Sequence variants of a minibinder against a bacterial DUF4298 domain-containing protein

Target, DUF4298 domain-containing protein: MTLSEIIQDIHGLEAELAQLEKRYGLLSADFYHLYKAGELEQSRDFIQWVGYYEAKLEREARYRQMMYAYLRDLRQRVGVEALRLVPQTVPTDG

Starting binder: MEKAFKRLDKHADLFTRQFGKDNEYLVKFQDKRIKEFKKEYKKIKKELKKSKKGSKKYKKLEKKEKQLEFQVDYYIEFIQSLARIIAARQQ

Here is the predicted structure of the unmutated complex.
Amino acid sequence: MTLSEIIQDIHGLEAELAQLEKRYGLLSADFYHLYKAGELEQSRDFIQWVGYYEAKLEREARYRQMMYAYLRDLRQRVGVEALRLVPQTVPTDG
Amino acid sequence: MEKAFKRLDKHADLFTRQFGKDNEYLVKFQDKRIKEFKKEYKKIKKELKKSKKGSKKYKKLEKKEKQLEFQVDYYIEFIQSLARIIAARQQ
Repeated sequence: MTLSEIIQDIHGLEAELAQLEKRYGLLSADFYHLYKAGELEQSRDFIQWVGYYEAKLEREARYRQMMYAYLRDLRQRVGVEALRLVPQTVPTDG
Repeated sequence: MEKAFKRLDKHADLFTRQFGKDNEYLVKFQDKRIKEFKKEYKKIKKELKKSKKGSKKYKKLEKKEKQLEFQVDYYIEFIQSLARIIAARQQ
């Protein structure tokens, strides 16, 4: 599983979360705090929202683990110089 | 209710077979949630056996069981939606 694949999963989850955030006027982190505190009624949307948010947290944790390993290896090759982030090749016609 | 749990187990198993190797923590979250649903169902069944049929308590427990069945159905929808998100990057 690549970093690009994890980022794509995060983007898909964020799209679903954004719809719910817009619908309820509430950011997912705040929604999740209410859920964990037992403050919320149960509904279809809230079951979906919890699932998407927990999945995003898992994807983000795995992203950080892979990114940290990548940056550690890069630092060892570069030494004390500033790290350079290289854009990935993007096939664009425009 | 048992029919709903059979559907839940089916969809969770399909998710695990298809995505579990690379998504083991997501499978773990699903397994935890399924156990919570089944535990709540066992609790409701136990209280129903203690309640007189037709009583106010019995009717309240029947409502809880129906609500739990809807929650299970909605979670199946979530499993299917998550599967589509993951599958989209593989296609």

All structures and binding outcomes below are computed predictions, with no experimental measurements behind them.

1. The starting binder, the first baseline, received p.Ile86Arg in helix 3, where Ile86 grazed target Asp9. Swapping in arginine was predicted to leave a weaker binder. Arg86 formed a salt bridge with Asp9, but binder Asn23 lost its hydrogen bond to target Arg59, and binder Ile85 its contact with target Gly12. These losses may have outweighed the new charge pair.

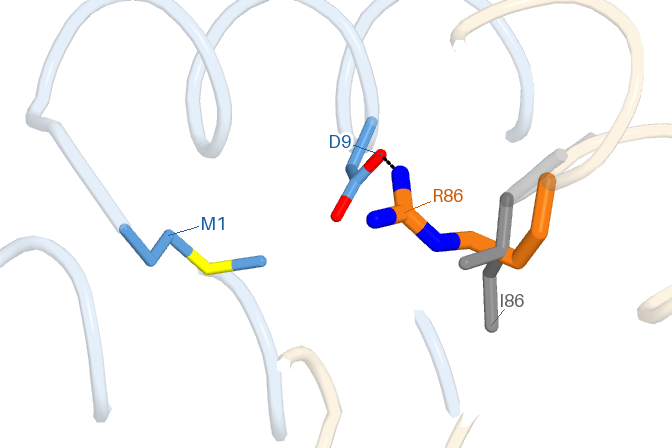
The p.Ile86Arg site, with the old side chain in gray, the new one in orange, and target Met1 and Asp9 in blue. These views use one predicted model apiece and draw its polar contacts as dashes; only those that persist from model to model count as bonds in the text.

2. In p.Tyr74Val/p.Ile85His, both mutations lay in helix 3. Tyr74 had rested against target Ser43, Arg44 and Ile47, with a backbone hydrogen bond to Gln48, and Ile85 against target Gly12 and Tyr52. Once the pair was introduced, the predicted interaction weakened greatly. No reliable binding geometry emerged. Removing a broad ring and making a nonpolar contact more polar could each have contributed.

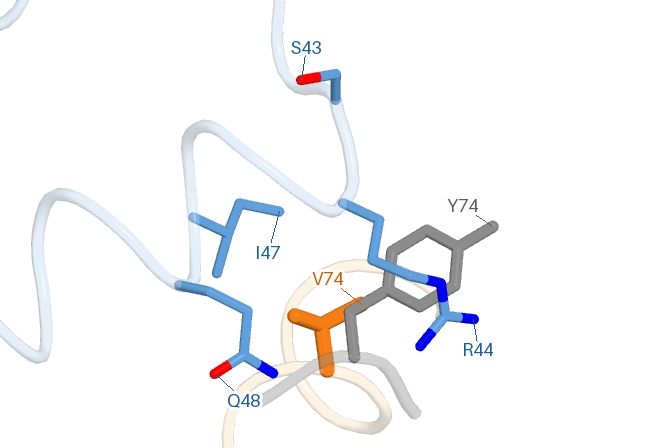
The p.Tyr74Val site with target Ser43, Arg44, Ile47 and Gln48.

3. The mutations p.Gln71Ala/p.Ile85Gln replaced Gln71 of helix 3, which hydrogen-bonded to target Gln42 and touched Ile47, and Ile85, which met target Gly12 and Tyr52. The variant was dropped, as it was predicted to bind worse. It could not be placed confidently on the target; either the shortening at 71 or the polar amide at 85 may have been responsible.

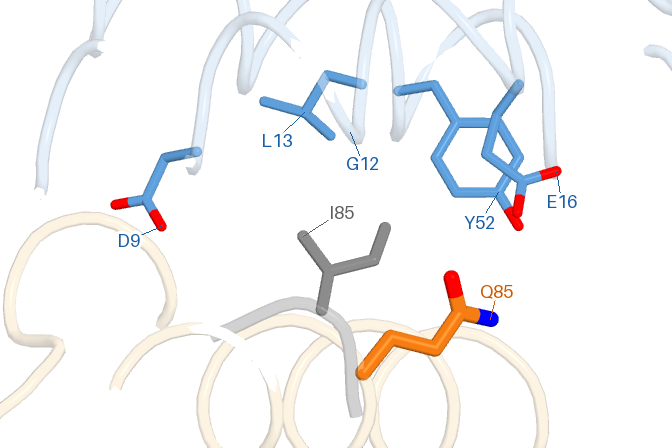
The p.Ile85Gln site with target Gly12, Leu13 and Tyr52.

4. The design p.Tyr75Phe/p.Ile85Tyr removed the hydroxyl from Tyr75, a helix 3 neighbor of target Ile47, and enlarged the side chain facing target Gly12 and Tyr52. Under these mutations, predicted binding was far worse. The modelled complex was uncertain, but tyrosine may have been too bulky where isoleucine had fitted against the target helices.

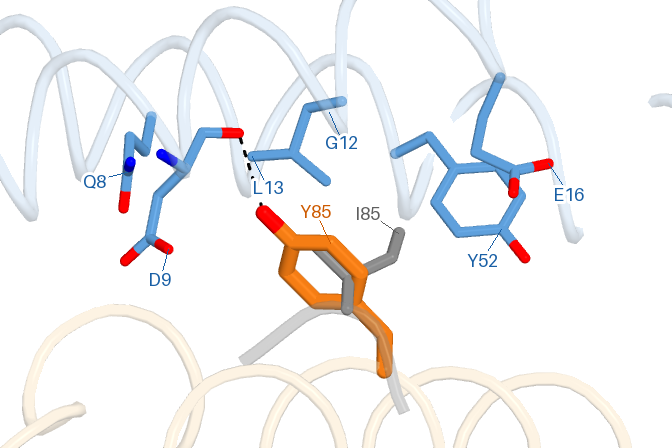
The p.Ile85Tyr site with target Asp9, Gly12, Leu13 and Tyr52.

5. With p.Tyr75Gln/p.Phe78Gln/p.Leu82His, helix 3 became more polar. Tyr75 had touched target Ile47, Phe78 had covered target Gly51 and Tyr52, and Leu82 had brushed target Leu13 and Ala55. The mutations severely compromised predicted affinity. No dependable pose remained, plausibly because the helix had lost much of its hydrophobic face.

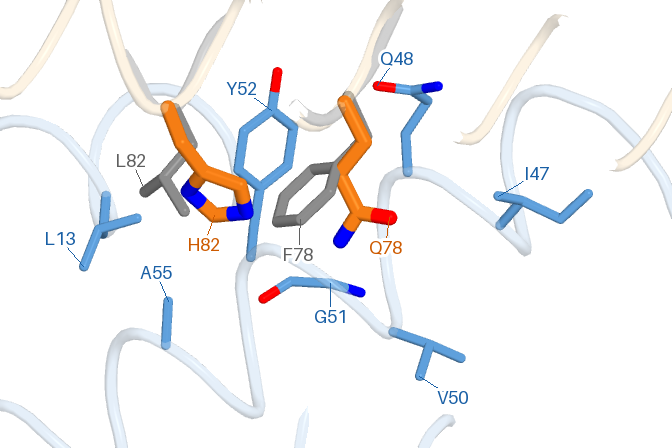
The p.Phe78Gln/p.Leu82His sites, overlaid on the baseline pose, with target Leu13, Gly51, Tyr52 and Ala55.

6. The combination p.Tyr74Glu/p.Glu77Asp/p.Phe78Ser removed the rings lying against target Ser43, Arg44 and Ile47 and against Gly51 and Tyr52. It also shortened Glu77, the salt-bridge partner of target Arg44. Swapping in these residues was predicted to give a much weaker binder. Its contacts could not be assigned, although loss of aromatic packing was a likely contributor.

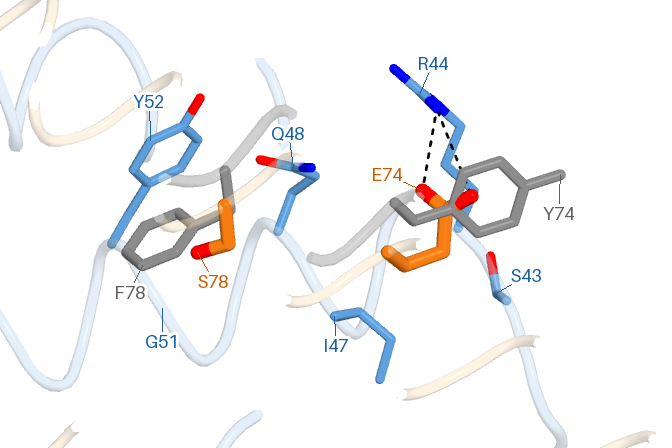
The p.Tyr74Glu/p.Phe78Ser sites with target Arg44, Ile47, Gly51 and Tyr52.

7. The design p.Asp22Thr/p.Ile85Tyr altered Asp22 of helix 1, which made a backbone hydrogen bond with target Arg62, and Ile85, beside target Gly12 and Tyr52. Once both were introduced, the computed interaction weakened sharply, leaving no trustworthy pose. The parallel with design 4 suggested crowding by Tyr85, though neither design isolated it.

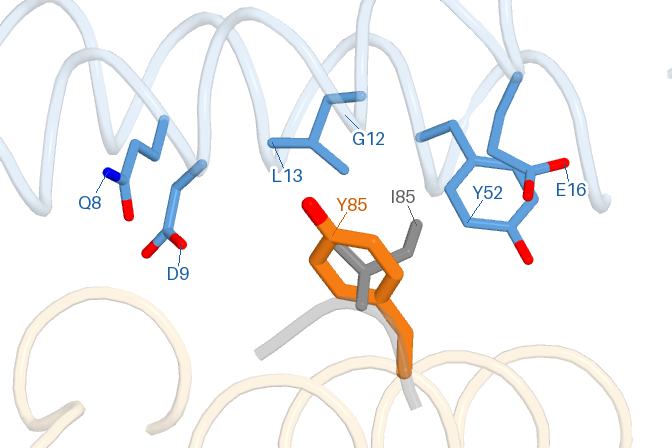
The p.Ile85Tyr site with target Gln8, Gly12, Glu16 and Tyr52.

8. The single mutation p.Phe78Lys replaced the ring over target Gly51 and Tyr52. This variant was discarded, with far worse predicted binding. No confident complex was obtained. Glycine leaves a shallow hollow on a helix that a flat ring can cover, and a flexible, charged lysine was probably a poor substitute.

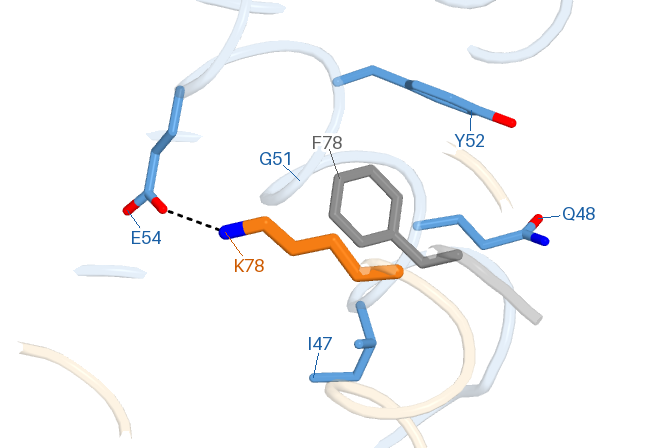
The p.Phe78Lys site with target Gly51, Tyr52 and Glu54.

9. In p.Phe78Glu/p.Leu82Glu/p.Ile85Asn, the replaced side chains had together contacted target Gly12, Gly51 and Tyr52 and, lightly, Leu13 and Ala55. Under this combination, modelled binding was much worse. The binder's placement became uncertain, consistent with the cost of burying carboxylates and an amide against a largely nonpolar surface.

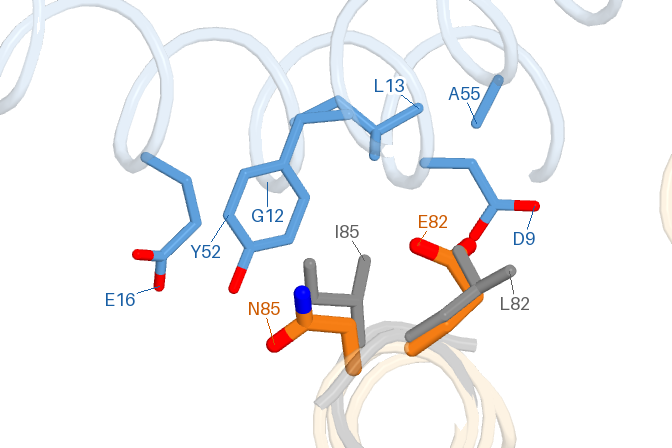
The p.Leu82Glu/p.Ile85Asn sites, overlaid on the baseline pose, with target Gly12, Leu13, Tyr52 and Ala55.

10. The mutation p.Asp22Ser changed the residue linked to target Arg62 by a backbone hydrogen bond. It essentially spared predicted affinity, and the starting binder remained the baseline. Ser22 only skimmed target Met1. Binder Tyr25, Leu26 and Phe70 gained contacts with target Arg62, Arg59 and Gln42, respectively, while binder Leu26 and Tyr75 parted from target Ala55 and Ile47. These shifts may have cancelled out.

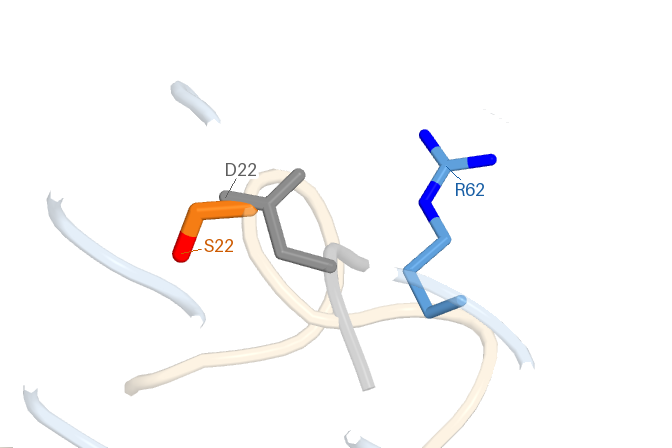
The p.Asp22Ser site with target Arg62.

11. The design p.Gln71His replaced the glutamine that hydrogen-bonded to target Gln42 and lay against both Gln42 and Ile47. Swapping in histidine was predicted to make a stronger binder, which became the baseline. His71 kept both packing contacts without the hydrogen bond, and binder Ile85 reached target Leu13. Improved packing may have helped, but the contacts did not fully explain the gain.

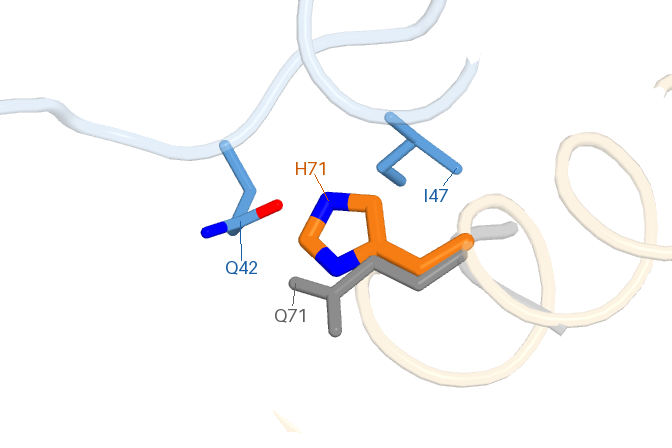
The p.Gln71His site with target Gln42 and Ile47.

12. The pair p.Leu26Gln/p.Glu77Trp changed Leu26 of helix 2, which rested on target Ala55 and Glu58, and Glu77, which paired with target Arg44. Once it was introduced, the predicted interaction weakened greatly. Gln26 held no stable contact, and Trp77 lay against Arg44 without a salt bridge. Binder Phe29 and Tyr75 also lost contact with target Glu58 and Ile47, respectively. Lost packing, lost charge pairing or both could have been the cause.

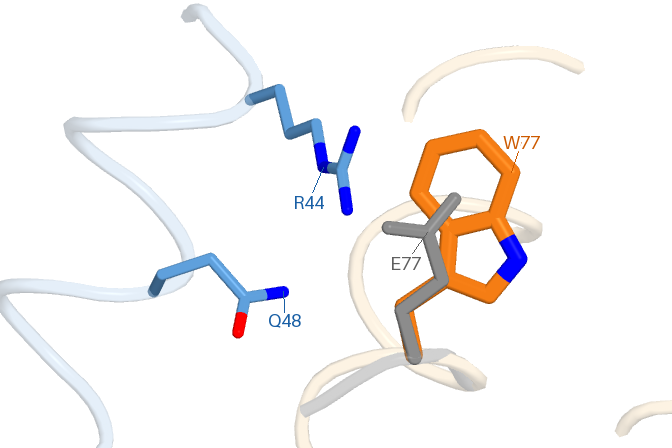
The p.Glu77Trp site with target Arg44 and Gln48.

13. The design p.Tyr25Gly/p.His71Gln/p.Tyr74Trp spanned helices 2 and 3. Tyr25 had contacted target Glu58, His71 target Gln42 and Ile47, and Tyr74 target Arg44 and Ile47, with a backbone hydrogen bond to Gln48. The variant was kept as the baseline, being predicted to bind better. Gly25 scarcely reached Glu58, Gln71 retained histidine's partners, and Trp74 added target Ser43 to tyrosine's contacts. The larger indole plausibly covered this patch better, although its effect was not isolated.

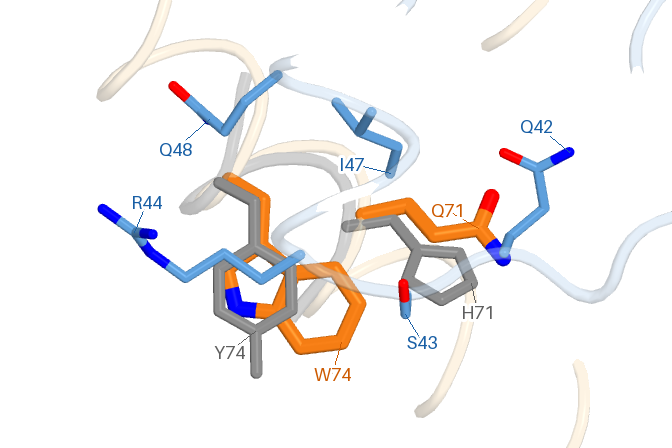
The p.His71Gln/p.Tyr74Trp sites with target Gln42, Ser43, Arg44 and Ile47.

14. The mutations p.Gln71Phe/p.Phe78Gln/p.Arg89Asn ran along helix 3. Gln71 had touched target Gln42 and Ile47, and Phe78 target Gly51 and Tyr52. Arg89 had lain along target Glu5, Gln8 and Asp9, forming a salt bridge with Asp9 close to target Arg59. Under these mutations, predicted binding was worse. Phe71 and Gln78 kept the earlier partners, Gln78 added target Gln48, and Asn89 hydrogen-bonded to Asp9 and the Gln8 backbone. The new bonds may not have repaid the loss of the ring at 78.

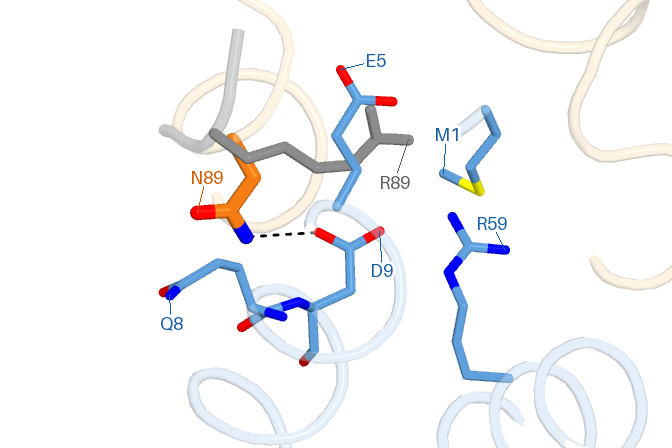
The p.Arg89Asn site with target Glu5, Gln8, Asp9 and Arg59.

15. In p.Asp22Gln/p.Gly25Lys/p.Leu26Asp, the mutations flanked the binder's first loop. Asp22 had contacted target Met1 and Arg62, Gly25 had grazed target Glu58, and Leu26 had rested on target Ala55 and Glu58. The mutations left predicted affinity about the same and were not retained. Gln22 kept the backbone hydrogen bond to Arg62, Lys25 lay against Glu58, and Asp26 formed a salt bridge with target Arg59. Repulsion between Asp26 and Glu58, with reduced nonpolar packing, may have offset the gains.

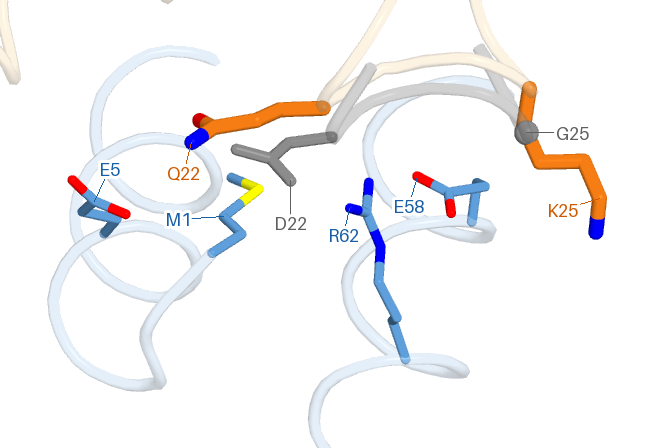
The p.Asp22Gln/p.Gly25Lys sites with target Met1, Glu58 and Arg62.

16. The design p.Glu77Asp/p.Phe78Asn shortened the acid paired with target Arg44 and replaced the ring over target Gly51 and Tyr52. Once these were introduced, the modelled interaction weakened. Asp77 preserved the salt bridge, whereas Asn78 left Gly51 and Tyr52 and hydrogen-bonded to target Gln48. Lost aromatic packing was therefore the likelier cause.

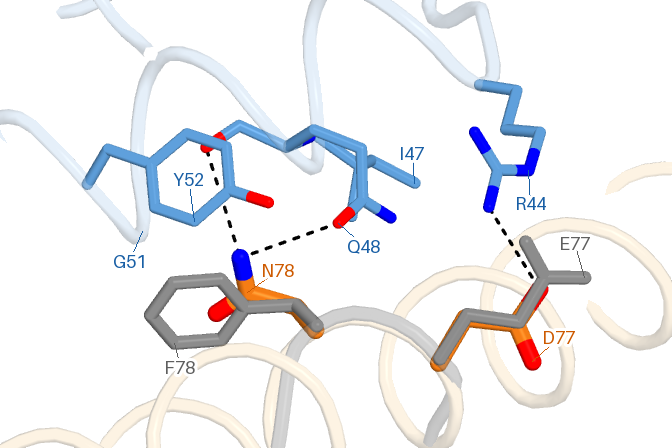
The p.Glu77Asp/p.Phe78Asn sites with target Arg44, Gln48, Gly51 and Tyr52.

17. The pair p.Phe29Leu/p.Arg89Ser changed Phe29 of helix 2, which lay against target Glu54 and Glu58, and Arg89, which touched target Glu5 and Gln8 and paired with Asp9 near Arg59. With both introduced, the predicted interaction strengthened, and this design became the baseline. Leu29 kept both partners, and Ser89 still touched Glu5 and Gln8 while hydrogen-bonding to Asp9. Binder Leu26 and Ile86 gained packing against target Arg59 and Asp9, respectively. Relief of repulsion from Arg59 may have helped, but neither mutation was tested alone.

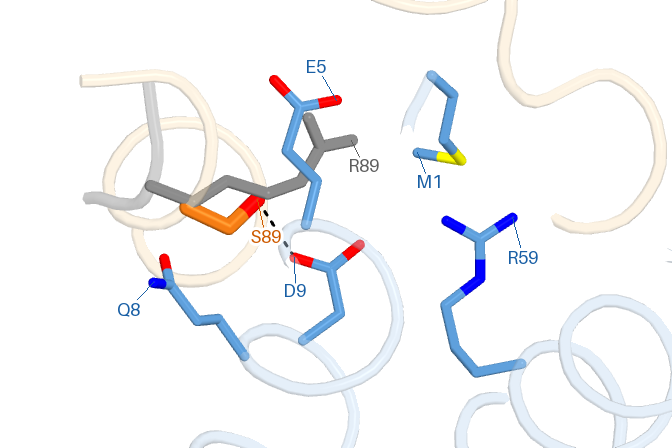
The p.Arg89Ser site with target Glu5, Gln8, Asp9 and Arg59.

Design 17 was the best overall, with a confidently modelled interface and far better predicted binding than the starting binder. Because position 71 had returned to glutamine, its net mutations were p.Tyr25Gly/p.Phe29Leu/p.Tyr74Trp/p.Arg89Ser.

Final binder: MEKAFKRLDKHADLFTRQFGKDNEGLVKLQDKRIKEFKKEYKKIKKELKKSKKGSKKYKKLEKKEKQLEFQVDWYIEFIQSLARIIAASQQ

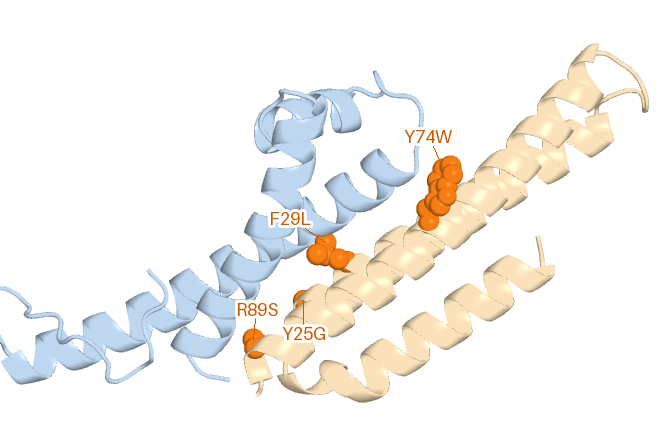
The final complex, with the target in pale blue, the binder in pale orange, and side chains that differ from the start as orange spheres.

The predictions favored an interface carried by a hydrophobic face on binder helix 3: a large aromatic residue at 74 against target Ser43, Arg44 and Ile47, phenylalanine at 78 over target Gly51 and Tyr52, and isoleucine at 85 against target Gly12, Leu13 and Tyr52. The evidence was firmest for Phe78, the only one of these mutated alone.

Around this core, the favored designs had an acid at 77 facing target Arg44, glutamine or histidine at 71, and nonpolar side chains at 26 and 29. The best placed a small, neutral hydrogen-bonding residue at 89, beside target Asp9. Binder positions 22 and 25 tolerated several residues, and 26 accepted aspartate in one combination. The predictions disfavored polar or charged residues at 78, arginine at 86, and combinations that removed the ring at 74 or put polar or bulky residues at 85. Added hydrogen bonds and salt bridges did not improve predicted binding when core packing was given up for them.